The target is a ThiS family protein from Pelotomaculum.

Target sequence: MGSEPASPITVKFKSYVTPSEHVEGFESGKEFPLKLRAAITLEELVQQLFSKNRNHIGFKVVNGKVVKDKVLSDGDLIEIYRLMGGG

Starting minibinder: DPFAYFAKYVDYLKEKHPEFIELAEKYNVPPSDEVYNEDVQLFINFLRERRPSPEEALDLIAEALKLQRDEMSEEEQARKFVYIARKVLGQ

Predicted starting complex, target first:
């Protein structure tokens, strides 16, 4: 039956924007493993971690590609960069 | 000519990212302009460490700037495009 909780995944997370929510293991610019309860989209993750400061994010990179969004997979490398000189 | 330092990729830009050609020409961006911004430098470092092909680098630059276009003026966008492309591809 398709109502079971999705399996947890682990992504590699690096951000130059500090999450507005507490994220255990976070250091600016340092990659660390981030455990997710289920495969979610990048935008869902951003909403969860940057709920109060999403507007500080300039661009997002998954596996070396700049993206608007992606359904996250186990082992994905996520990098969050700041705005490039926004006013 | 804004593209003097990476002119051999201009045909690729016209095909794939014509909006940046148009912006750079509209604002008469100097080919050797300098952009003093910490986060622009972080992006340049990202590109240099990944060593993309020239075409991939241009794609990444264009996409990153397009995602942020509401956060900067058209002139800033044009200047940053030319500057980053020169720093990554220029010779």
């Amino acid at each position: 039956m398709g109502s079971e909780p999705a399996s947890p995944i682990t992504v590699k997370f690096k951000s130059y924007v500090t999450p507005s929510e507490h994220v255990e293991g976070f250091e600016s610019g340092k990659e660390f493993p981030l455990k997710l309860r289920a495969a979610i989209t990048l935008e869902e993750l951003v909403q969860q971690l940057f709920s109060k400061n999403r507007n500080h994010i300039g661009f997002k990179v998954v596996n070396g590609k700049v993206v608007k969004d992606k359904v996250l997979s186990d082992g994905d490398l996520i990098e969050i960069y700041r705005l490039m000189g926004g006013g | 000519d804004p593209f003097a330092y990476f002119a051999k990729y201009v045909d690729y830009l016209k095909e794939k990212h014509p909006e940046f050609i148009e912006l750079a020409e509209k604002y008469n961006v100097p080919p050797s302009d300098e952009v003093y911004n910490e986060d622009v430098q972080l992006f340049i470092n990202f590109l240099r460490e990944r060593r993309p092909s020239p075409e991939e680098a241009l794609d990444l630059i264009a996409e990153a700037l397009k995602l942020q276009r509401d956060e900067m003026s058209e002139e800033e966008q044009a200047r940053k495009f030319v500057y980053i492309a020169r720093k990554v591809l220029g010779q």

However plausible they look, all structures and binding effects described here were computed, not measured.

## Candidate 1

With D39E introduced, the predicted verdict for binding was impairment. Neither the starting design nor this variant, with its longer acidic side chain on helix 3, could be placed reliably on the target, so contacts offered no explanation. The starting design remained the current lead.

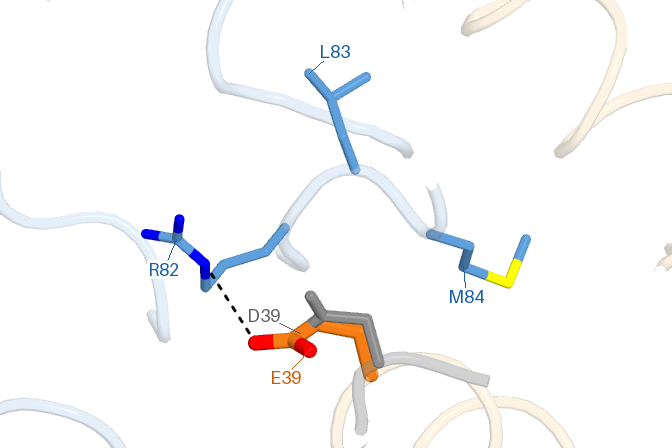
D39E, with the old side chain gray, the new one orange, and target Arg82, Leu83 and Met84 blue. Here and below, any dashes link polar atoms that lie close in one sampled model; the text counts only contacts that most of the models share.

## Candidate 2

Predicted binding after L60Q was improved. The binder now had a credible docked position, in which Gln60 on helix 4 lay against target Val66 and hydrogen-bonded to its backbone. A leucine side chain cannot make that bond, so the amide may have helped fix the orientation. This became the current lead.

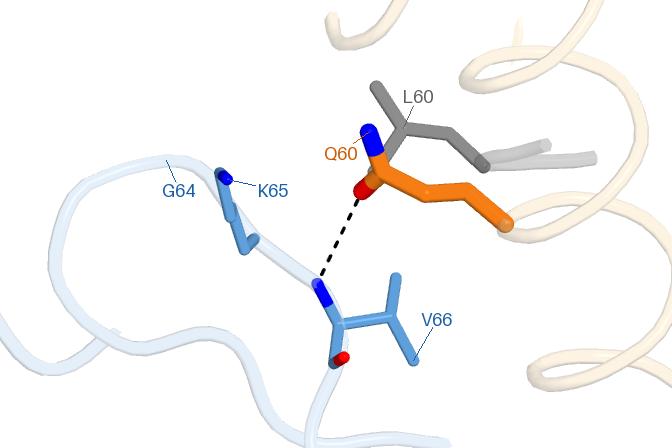
L60Q beside target Gly64, Lys65 and Val66.

## Candidate 3

The D39N+L42Q variant showed better modelled binding. On helix 3, Asn39 traded the aspartate's salt bridge with target Arg82 for a hydrogen bond to the Leu83 backbone, staying against Met84. Gln42 kept the contact with target Tyr16 and added Tyr81. Elsewhere, binder Glu76 gained a bond to the target's Gly86 backbone, and Glu38 lost its bridge to Arg82. Both substitutions were carried forward, their separate contributions unknown.

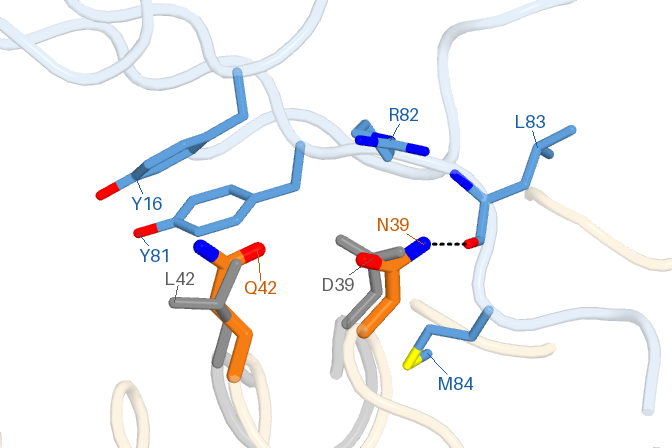
D39N+L42Q with target Tyr16, Tyr81, Arg82, Leu83 and Met84.

## Candidate 4

Computed binding under F43L was severely impaired. Phe43 on helix 3 had rested against target Phe59, Val66 and Met84, and with leucine no dependable complex emerged. In this background, the smaller side chain may have left that hydrophobic patch underfilled. The current lead stood.

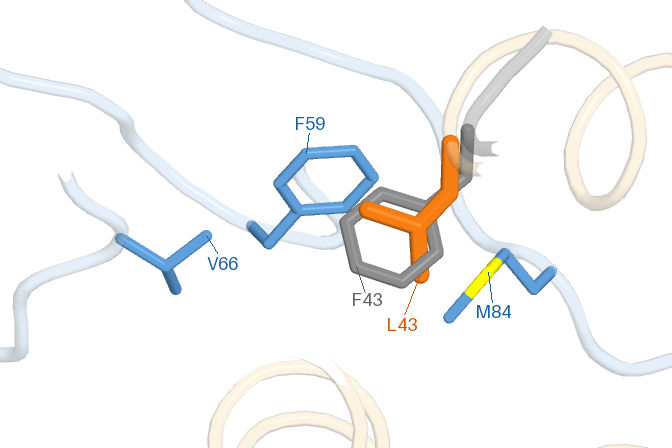
F43L facing target Phe59, Val66 and Met84.

## Candidate 5

When F43L+F46V+E71S was introduced, the prediction was improved binding. Leu43 touched target Phe59 and Met84 but not Val66, Val46 kept Val61 and added Tyr81, and Ser71 on helix 4 stayed against Leu83. Binder Gln68 gained a hydrogen bond to the target's Gly58 backbone, while binder Leu67 left Phe59 and Lys68.

Since F43L alone had fared badly, its effect evidently depended on the accompanying substitutions. Perhaps a smaller neighbour at 46 let helix 3 settle differently. All three entered the current lead.

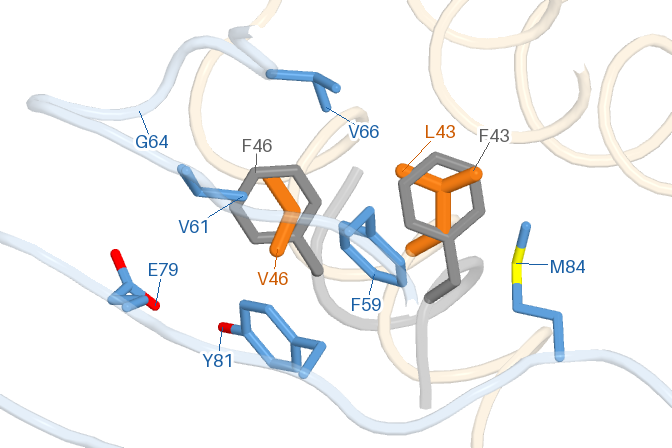
F43L+F46V among target Phe59, Val61, Val66, Tyr81 and Met84.

## Candidate 6

After E76K, expected binding was reduced. Glu76 on helix 5 had hydrogen-bonded to the backbone of target Gly86, which lysine only grazed. Binder Lys80 also lost its bond to the target's Met84 backbone. An acceptor probably suited this spot better than a positively charged donor, and Glu76 stayed.

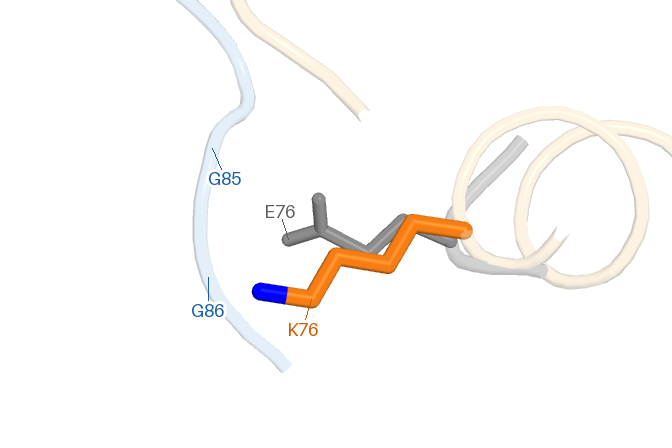
E76K near target Gly85 and Gly86.

## Candidate 7

The L43A+A64T variant showed far poorer predicted binding. Binder Leu43 and Ala64 had both met target Phe59, with Leu43 also touching Met84, but the variant had no trustworthy placement. Alanine may have left a gap, or branched threonine may have crowded Phe59. Neither was kept.

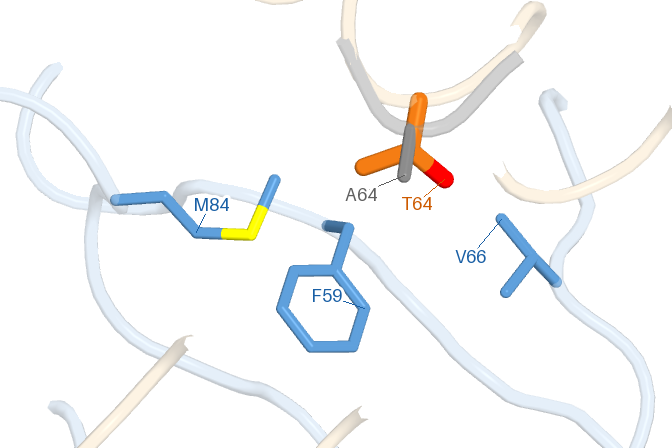
A64T, overlaid on the earlier design's pose, with target Phe59, Val66 and Met84.

## Candidate 8

Modelled binding under E38Y was essentially preserved. In the current lead, Glu38 on helix 3 again formed a salt bridge with target Arg82, whereas tyrosine found no consistent partner. That bridge therefore seemed to contribute little. The substitution was not adopted.

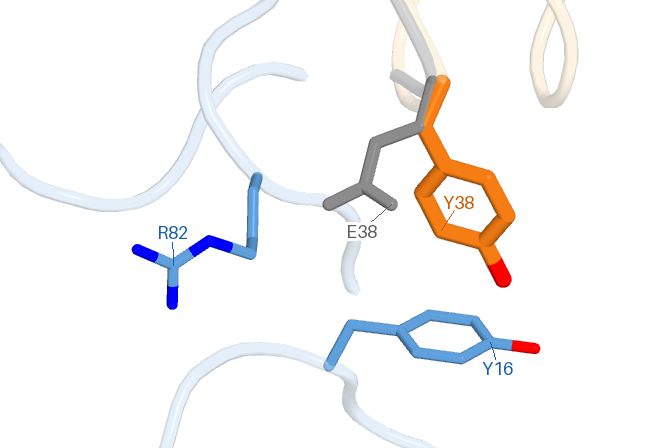
E38Y with target Tyr16 and Arg82.

## Candidate 9

With L43F introduced, the computed verdict was a large impairment. The restored ring regained target Val66 alongside Phe59 and Met84, but binder Gln60 and Glu63 no longer nestled against Val66, nor Asn39 against Leu83. Phenylalanine, preferred before Val46 and Ser71 arrived, now appeared too bulky for the adjusted interface. Leu43 was retained.

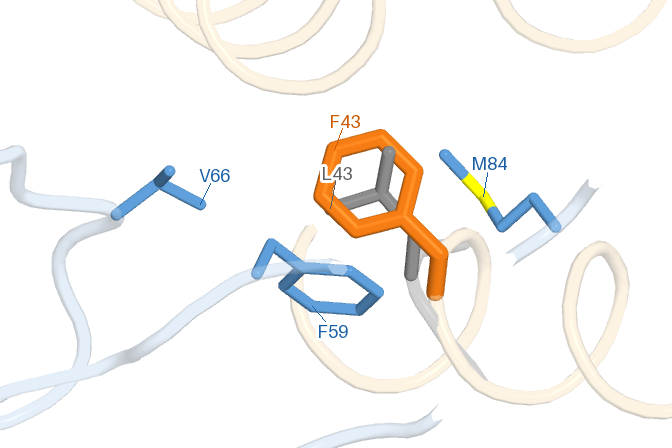
L43F against target Phe59, Val66 and Met84.

## Candidate 10

Predicted binding after V46A+Q68I+K80R was sharply reduced, and the docking became uncertain. Val46 had covered target Val61 and Tyr81, Gln68 had hydrogen-bonded to the Gly58 and Met84 backbones, and Lys80 to that of Met84. Isoleucine cannot replace an amide's bonds and alanine covers less surface, but no single substitution could be blamed. All were discarded.

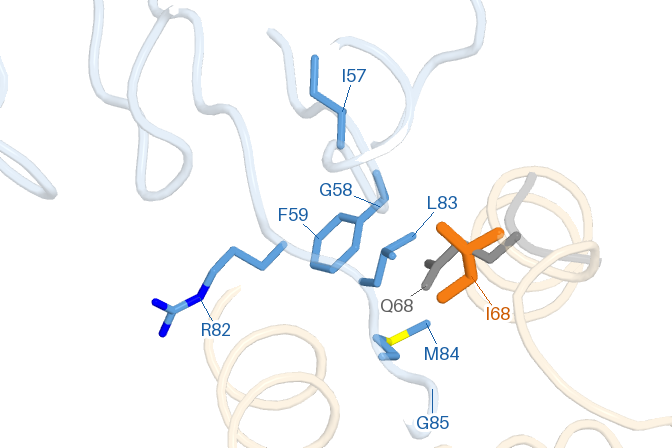
Q68I, overlaid on the earlier design's pose, with target Gly58, Phe59, Leu83 and Met84.

## Candidate 11

The L65R+S71A variant showed much poorer computed binding. On helix 4, Leu65 had contacted target Met84 and Ser71 had contacted Leu83; afterwards, no convincing arrangement was found. A charge beside the hydrophobic methionine was a plausible cause, though S71A was never tested separately. The current lead was unchanged.

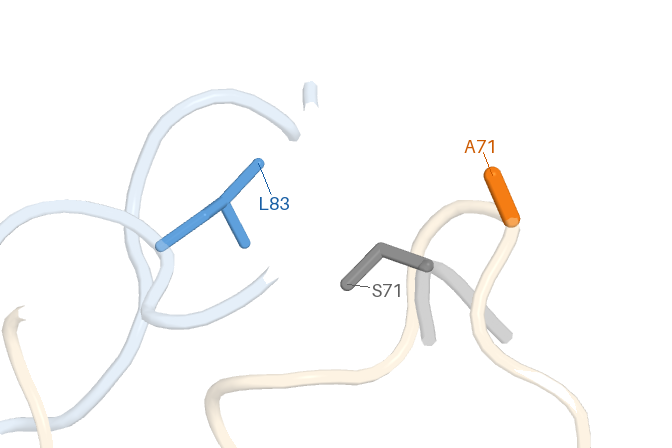
S71A, overlaid on the earlier design's pose, beside target Leu83.

## Candidate 12

Under Q42H+E76Q, expected binding stayed about level. His42 met target Tyr16 and Tyr81 as glutamine had. Gln76 lost the bond to the target's Gly86 backbone, while binder Lys80 gained side-on contact with Met84. Either that bond was dispensable or the other changes offset its loss. The pair was not carried forward.

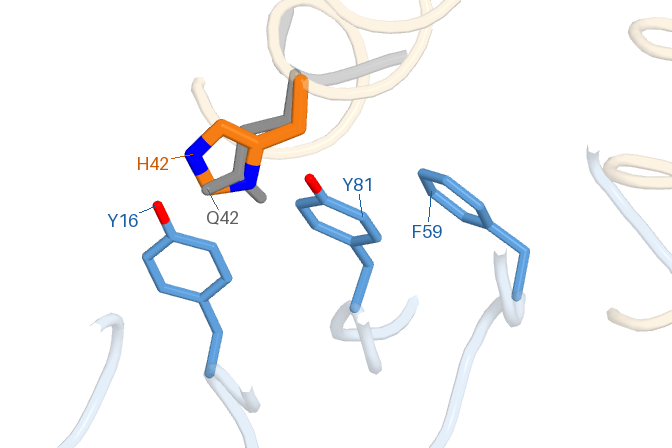
Q42H with target Tyr16, Phe59 and Tyr81.

## Candidate 13

Introducing Q42G brought a prediction of greatly impaired binding. Gln42 had leaned on target Tyr16 and Tyr81, whereas glycine scarcely reached Tyr81, and binder Asn39 lost its close fit with Leu83. Removing the side chain probably uncovered the aromatic rings and may have loosened helix 3. Gln42 stayed.

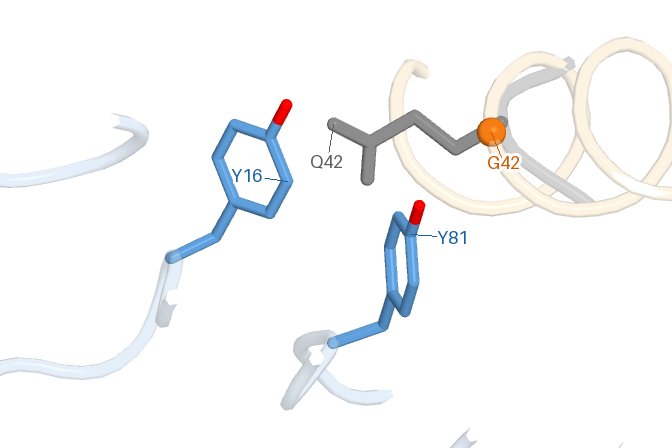
Q42G beside target Tyr16 and Tyr81.

## Candidate 14

Modelled binding after E63L was improved. Glu63 on helix 4 had touched target Val66, and leucine extended that contact to Val67. A nonpolar side chain likely matched these valines better than a carboxylate did. This became the current lead.

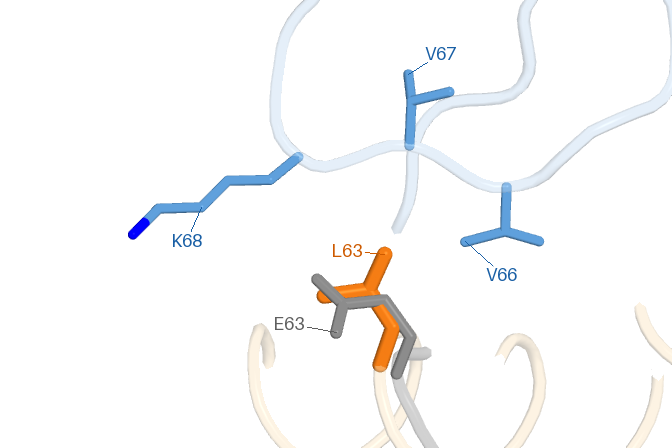
E63L along target Val66, Val67 and Lys68.

## Candidate 15

The R50N variant showed better predicted binding. Both arginine and asparagine at this helix 3 position sat against target Gly64, so the contacts did not explain the gain. Asn50 joined the current lead.

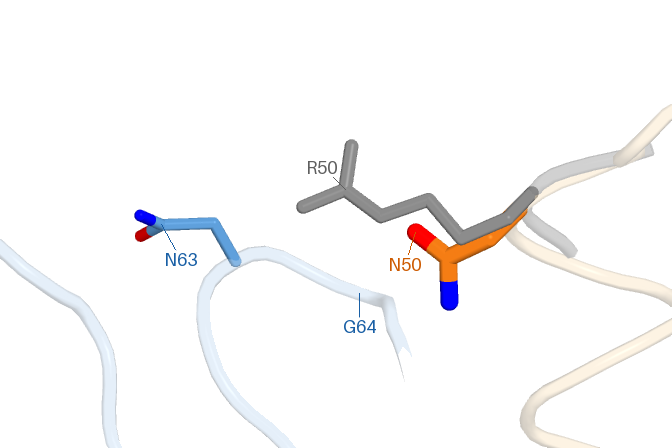
R50N near target Asn63 and Gly64.

## Candidate 16

Computed binding under N39Q+A64Q+L65I was heavily impaired. Gln39 reached target Arg82 but lost the Leu83 backbone bond, Gln64 touched Val66 as well as Phe59, and Ile65 nearly lost Met84. Binder Gln60 also gave up its bond to the target's Val66 backbone, and Asn50 left target Gly64. Added bulk may have pushed the helices out of position, though the substitutions were not separated. None was kept.

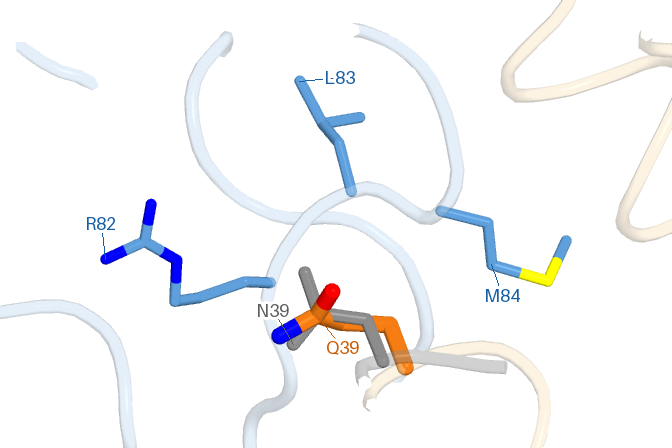
N39Q with target Arg82, Leu83 and Met84.

## The resulting design

Candidate 15 was the best overall, with far better predicted binding than the start and a confidently modelled interface. It carried D39N+L42Q+F43L+F46V+R50N+L60Q+E63L+E71S.

Final sequence: DPFAYFAKYVDYLKEKHPEFIELAEKYNVPPSDEVYNENVQQLINVLRENRPSPEEALDQIALALKLQRDSMSEEEQARKFVYIARKVLGQ

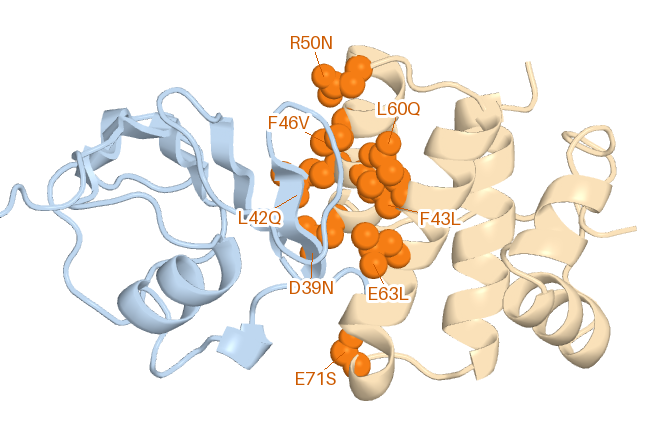
The whole final complex, with the target pale blue, the binder pale orange, and side chains that differ from the start as orange spheres.

The predictions favored modestly sized hydrophobic side chains on helices 3 and 4. Binder Leu43, Ala64 and Leu65 covered target Phe59 and Met84, Val46 met target Val61 and Tyr81, and Leu63 lay along target Val66 to Lys68. The preferred size at 43 depended on its surroundings, with leucine favored once Val46 and Ser71 were present.

Around that core, they favored amides that hydrogen-bond to the target's backbone: Asn39 to Leu83, Gln60 to Val66, and Gln68 to Gly58 and Met84. Binder Asn37, Glu76 and Lys80 added bonds along the target's tail. Position 42 needed a side chain able to reach target Tyr81, such as glutamine or histidine, and asparagine was preferred to arginine at 50. Salt bridges to target Arg82 appeared optional.

The predictions argued against glycine at 42 and lysine at 76. On the weaker evidence of combined substitutions, they also discouraged alanine at 43 or 46, larger residues at 64, charge at 65, and loss of the amide at 68.